# Side-chain recognition between a minibinder and MraZ

The target was the bacterial transcriptional regulator MraZ.

Target sequence: MLLGTYPAKLAVNHRTSIPAPLRRELGEEIIIAKWYEGCLVLVGKSEFDALLTRIRGEKGLITQPVRGSEHFIFTSAYEVEMDAQGRMVIPESLIAYGGFGEDVYFLGVGDRVEIWSKQAWDGKEKEIVKEAPEYIEQLTKNGK

Starting binder sequence: SKYKDIARELLPLLAEALRKFMPDKKEAEKKIKKIEEHYNKSSDYRSDAALLVKMLPDILANN

All structures and binding effects described here were computed rather than measured, and would need to be confirmed by experiment.

## 1. R46->Y

The mutation R46->Y was predicted to leave the binder gripping the target more tightly. In binder helix 3, arginine had formed a salt bridge with target E125 but lay near the like charge of K126. Tyrosine kept the packing against E125, K126 and V129, although binder A50 lost touch with E125. Relief of repulsion may have outweighed the lost bridge. This variant became the parent sequence.

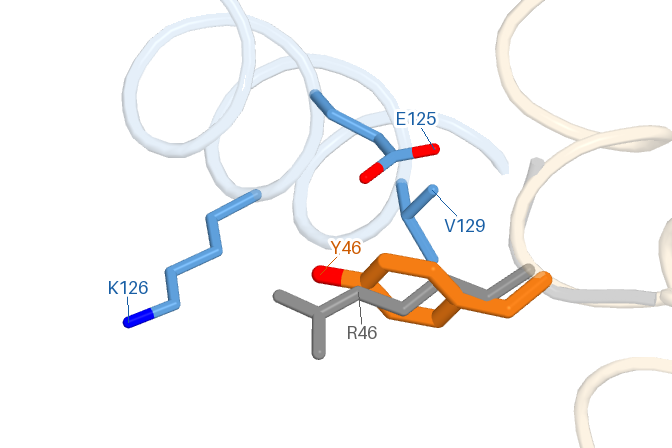
R46->Y, with the old side chain in gray, the new one in orange and target E125, K126 and V129 in blue. In every panel, a dashed line is a polar contact in that particular model; the text counts only contacts that most of the models share.

## 2. A49->W

Given A49->W, predicted binding dropped sharply. The alanine, in helix 3, had only grazed target V129, and with tryptophan the binder could not be placed reliably. The rigid indole was probably too large for the space available.

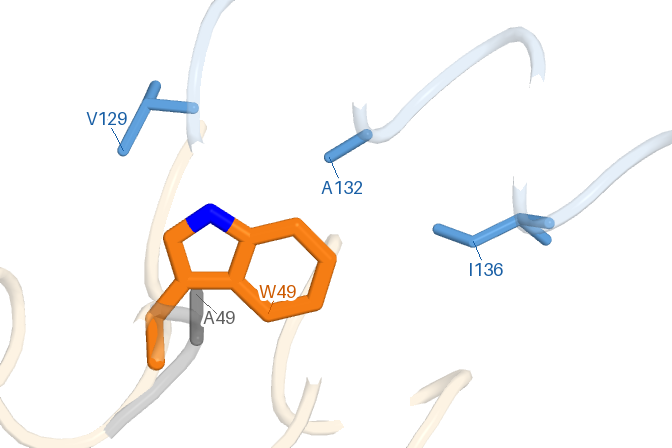
A49->W beside target V129, A132 and I136.

## 3. H38->G

With H38->G, the modelled binder held the target far less firmly. Histidine had rested against target L3 from helix 2, and the variant had no dependable binding mode. Glycine offers no side chain for packing and may also have loosened the helix.

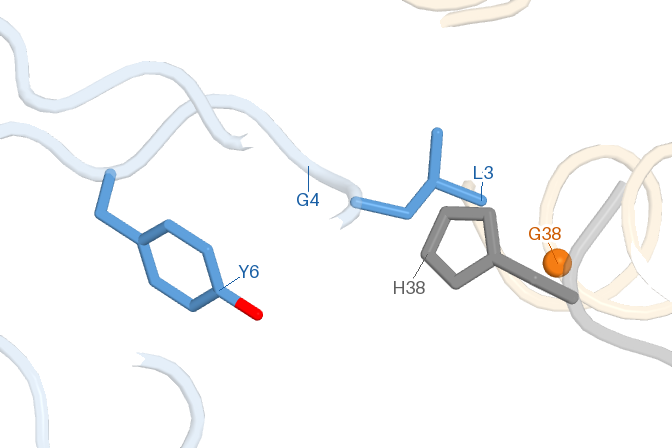
H38->G near target L3, G4 and Y6.

## 4. Y46->N

Once the binder acquired Y46->N, the complex was expected to be much less stable. Tyrosine had covered target E125, K126 and V129, whereas the short, polar asparagine scarcely reached E125. New packing of binder I6 on target A132 and binder A50 on E125 apparently could not replace the ring.

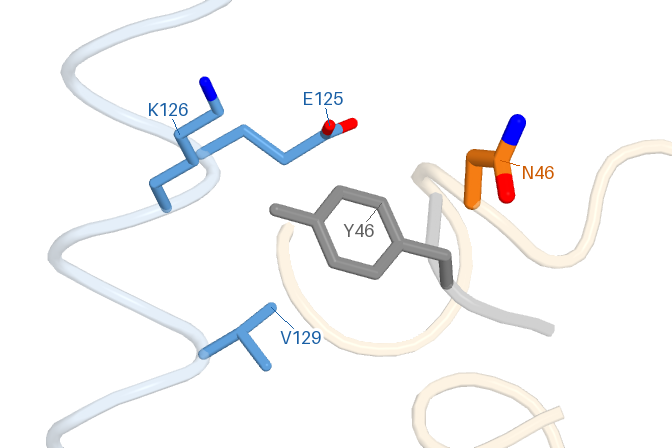
Y46->N with target E125, K126 and V129.

## 5. M55->Y

Introducing M55->Y greatly lowered the predicted affinity. Methionine had extended from helix 3 to target L3 and V109, and no convincing complex emerged with tyrosine. A flexible, nonpolar chain presumably fitted against these loop residues in a way that a flat ring could not.

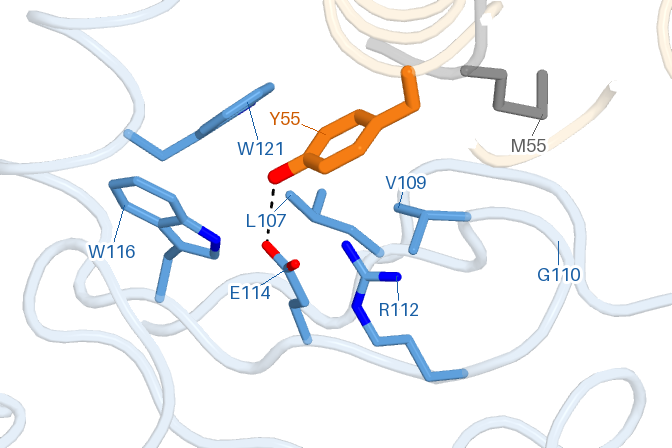
M55->Y among target residues including L107, V109, R112 and E114.

## 6. L10->W

By prediction, L10->W left the binder attached far less tightly. Leucine in helix 1 had touched target I136, and tryptophan added V129, A132 and P133. However, binder I6 and E9 parted from target P133 and I136, respectively, and binder S47 lost its hydrogen bond to target T5. The larger residue seemed to gain its contacts by displacing others.

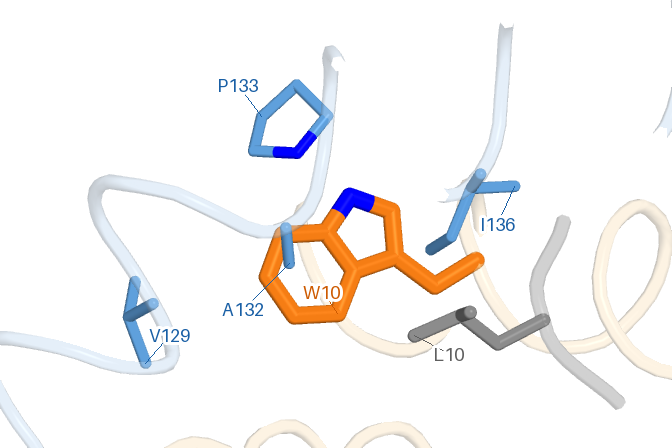
L10->W against target V129, A132, P133 and I136.

## 7. A49->L

Computed binding dropped with A49->L. Where alanine had brushed target V129, leucine settled against A132, and the hydrogen bond from binder S47 to target T5 disappeared. The nonpolar chemistry suited this helical surface, but leucine's shape may have shifted the binder.

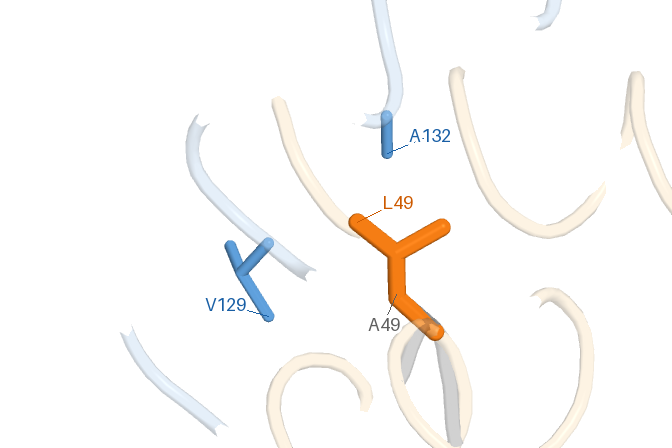
A49->L beside target V129 and A132.

## 8. H38->N

With H38->N, the binder was predicted to hold the target much less firmly. Histidine's packing against target L3 gave way to an uncertain arrangement of the chains. Asparagine can mimic some of histidine's hydrogen bonding, yet it fared poorly, as glycine had, suggesting that the ring's packing surface mattered.

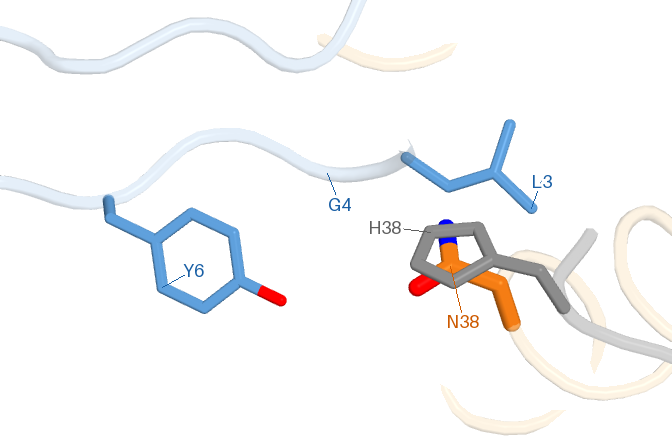
H38->N near target L3, G4 and Y6.

## 9. Y3->R

When the binder acquired Y3->R, the modelled complex became far less stable. Tyrosine, early in helix 1, had lain against target V129, while arginine made no lasting contact with the target. A mobile, charged chain was probably a poor substitute for an aromatic face over valine.

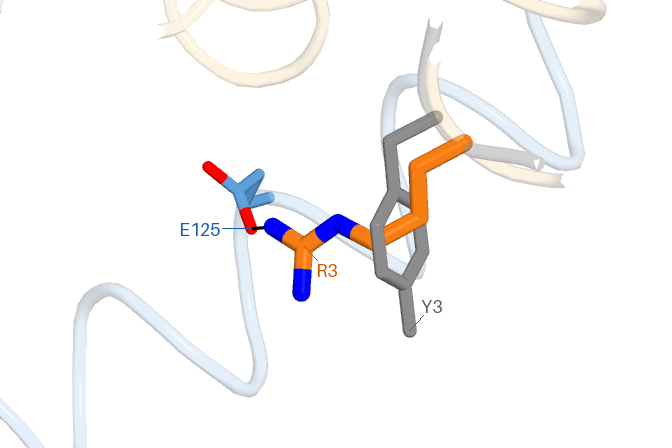
Y3->R near target E125, with the old binder laid onto the new pose.

## 10. A49->K

Introducing A49->K lowered the computed affinity steeply. Alanine's faint contact with target V129 was replaced by no identifiable interaction, because the binder's placement became unreliable. One plausible cost was bringing a charge, which needs water or a partner, beside a nonpolar residue.

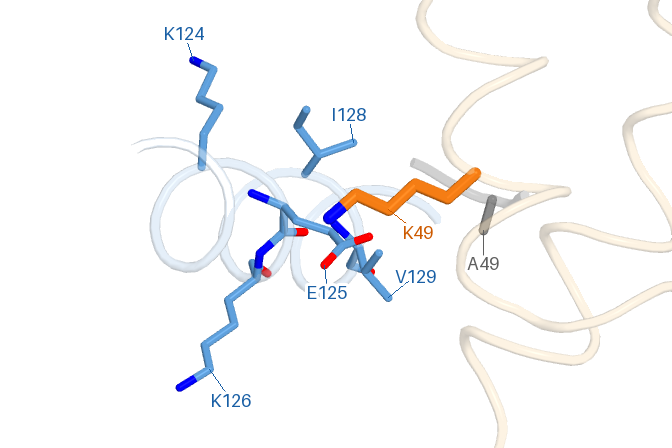
A49->K laid onto the earlier design's pose, with target K124, E125, K126, I128 and V129.

## 11. A49->Q

A49->Q was expected to leave the binder bound much more loosely. Glutamine found no steady partner where alanine had skimmed target V129. Binder Y3 lost V129, binder I6 moved from P133 to V129, and binder S47 switched its hydrogen bond from target T5 to W121 while packing against T5. The polar amide appeared to unsettle the surrounding interface.

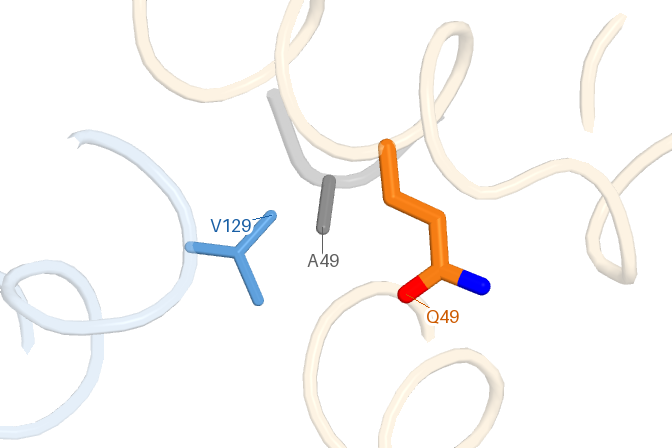
A49->Q beside target V129.

## 12. V53->I

Given V53->I, predicted binding fell. Isoleucine in helix 3 retained valine's contacts with target I128 and Y135 and also reached A132, but binder I6 came away from target P133. Valine may already have filled this site, so that an extra carbon nudged the chains apart.

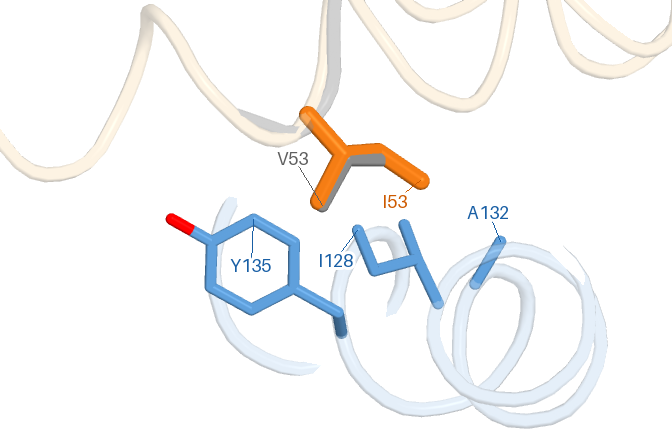
V53->I against target I128, A132 and Y135.

## 13. M55->W

With M55->W, the modelled hold on the target was far weaker. Tryptophan kept methionine's contact with target V109 but lost L3. Binder K54 also lost V109, and binder A50 exchanged target W121 for E125. Together with the tyrosine variant, this suggested that position 55 could not readily house an aromatic ring.

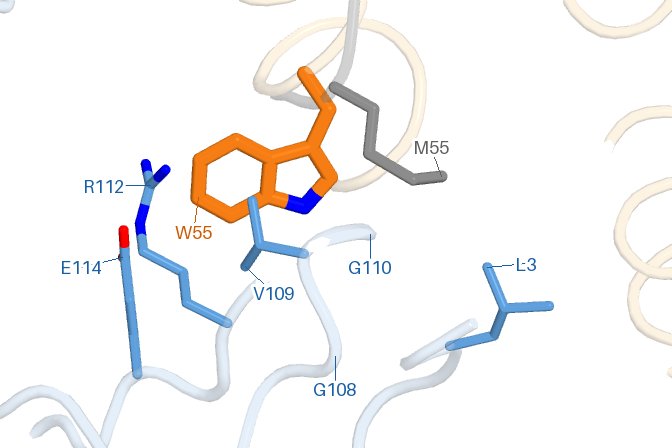
M55->W among target L3, G108, V109, G110, R112 and E114.

## 14. A49->R

After the binder acquired A49->R, the complex was predicted to be much less stable. No trustworthy binding geometry remained to compare with alanine's light touch on target V129. As with lysine, a long, positively charged chain seemed ill suited to this nonpolar spot.

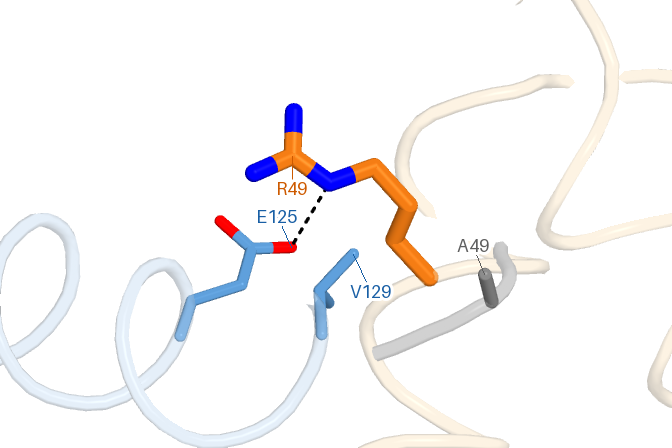
A49->R near target E125 and V129.

## 15. A49->I

Introducing A49->I raised the predicted affinity. Isoleucine packed against target V129, which alanine had hardly reached, and binder A50 regained target E125. Isoleucine branches closer to the backbone than leucine, which may have put nonpolar bulk beside V129 without disturbing other contacts. This variant, which also carried Y46, became the parent sequence.

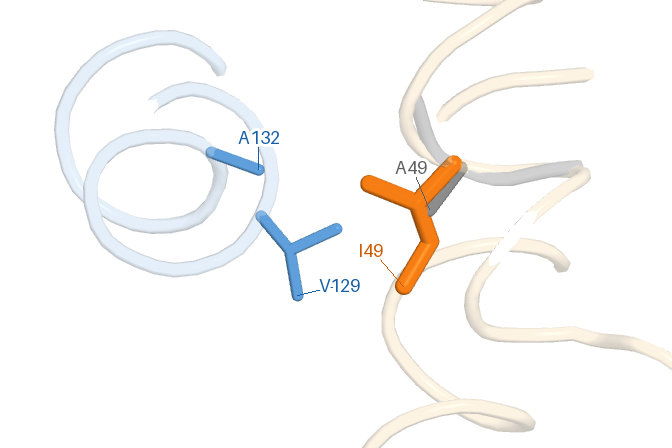
A49->I beside target V129 and A132.

## 16. I49->Y

In the prediction, I49->Y left the binder bound far less tightly. Tyrosine kept target V129 and extended to A132 and I136. Binder K20 gained a hydrogen bond to the backbone of target K144, and binder S47 gained one to E125 along with packing on T5. Yet binder I6 lost target P133, and binder E9 and L13 lost I136. The ring may have levered part of helix 1 away.

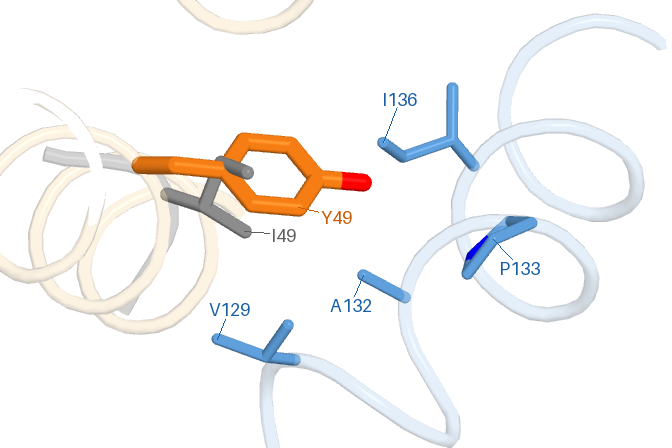
I49->Y against target V129, A132, P133 and I136.

## 17. K54->T

Modelled binding dropped steeply with K54->T. From helix 3, lysine had formed salt bridges with target E37 and E114 and laid its hydrocarbon stem against V109, W121 and I128. Threonine yielded no well-defined complex. Its lack of reach and charge probably cost far more than was saved by easing repulsion from target R112.

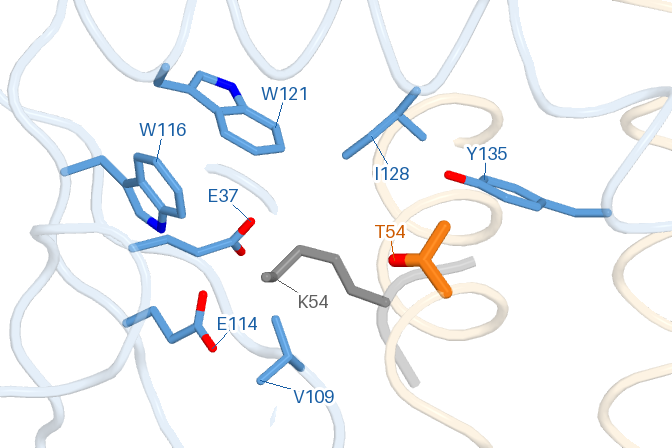
K54->T among target residues including E37, V109, E114, W121 and I128.

## 18. I35->E

With I35->E, the binder was expected to hold the target far less firmly. Isoleucine in helix 2 had packed against target M1 and L3, and the glutamate variant could not be positioned with confidence. A carboxylate would likely have had to shed water there for little return.

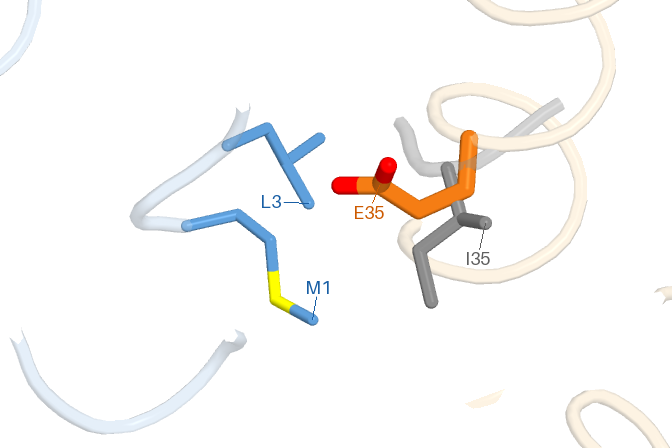
I35->E laid onto the earlier design's pose, with target M1 and L3.

## 19. P57->R

Once the binder acquired P57->R, the computed complex was more stable. Proline in helix 3 had made only marginal contact with target Y135, whereas arginine packed against it and formed a salt bridge with E131. Binder L56 and L60 gained contact with target L139, although binder E9 lost I136. Both the charge pairing and a more regular helix without proline may have contributed. The mutation was kept.

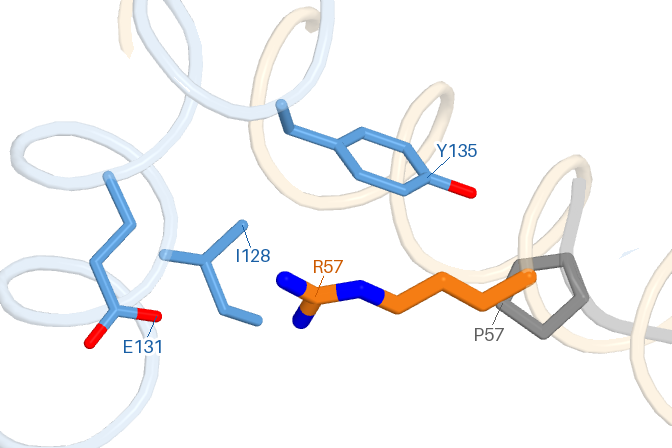
P57->R with target I128, E131 and Y135.

## What MraZ wants from a binder

The best design combined R46->Y, A49->I and P57->R, and its predicted binding was far better than that of the starting sequence.

Final binder sequence: SKYKDIARELLPLLAEALRKFMPDKKEAEKKIKKIEEHYNKSSDYYSDIALLVKMLRDILANN

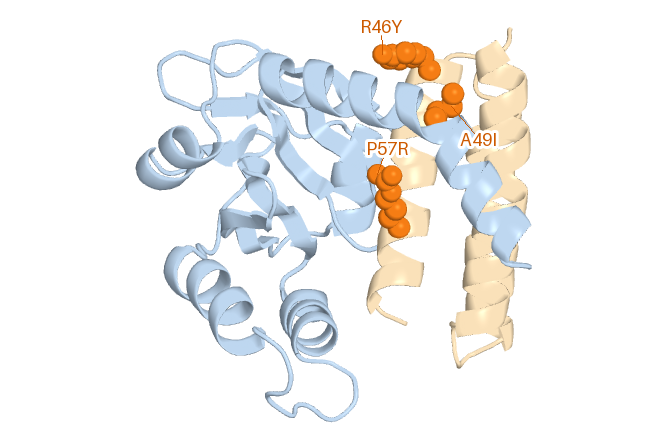
The final complex, with the target in pale blue, the binder in pale orange and the side chains that differ from the start as orange spheres.

The predictions favored an interface centered on binder helix 3. Along the target's helical surface, they preferred tyrosine at 46 over E125 and V129, isoleucine at 49 against V129, and a compact valine at 53 against I128 and Y135. A flexible methionine at 55 suited target L3 and V109. Long, positive side chains were favored where they could both pack and pair with acids, as binder K54 did with E37 and E114, and binder R57 with E131. Other helix 3 contacts were never tested by mutation, including S47 with target T5, L51 with L107 and W121, D58 with R112, and L56 and L60 with L139.

On the flanks, the predictions favored rings and nonpolar chains. In helix 1, these were Y3 against target V129 and L10 against I136. In helix 2, they were I35 against target M1 and L3, and H38 against L3.

The predictions disfavored charged or polar residues at binder position 49, arginine at 3, glutamate at 35, and shorter side chains at 38, 46 and 54. They also disfavored large aromatic rings at 10, 49 and 55, and even the modest enlargements to leucine at 49 and isoleucine at 53. Added contact tended to help only when the side chain matched the local shape and chemistry and left most of the surrounding interface in place.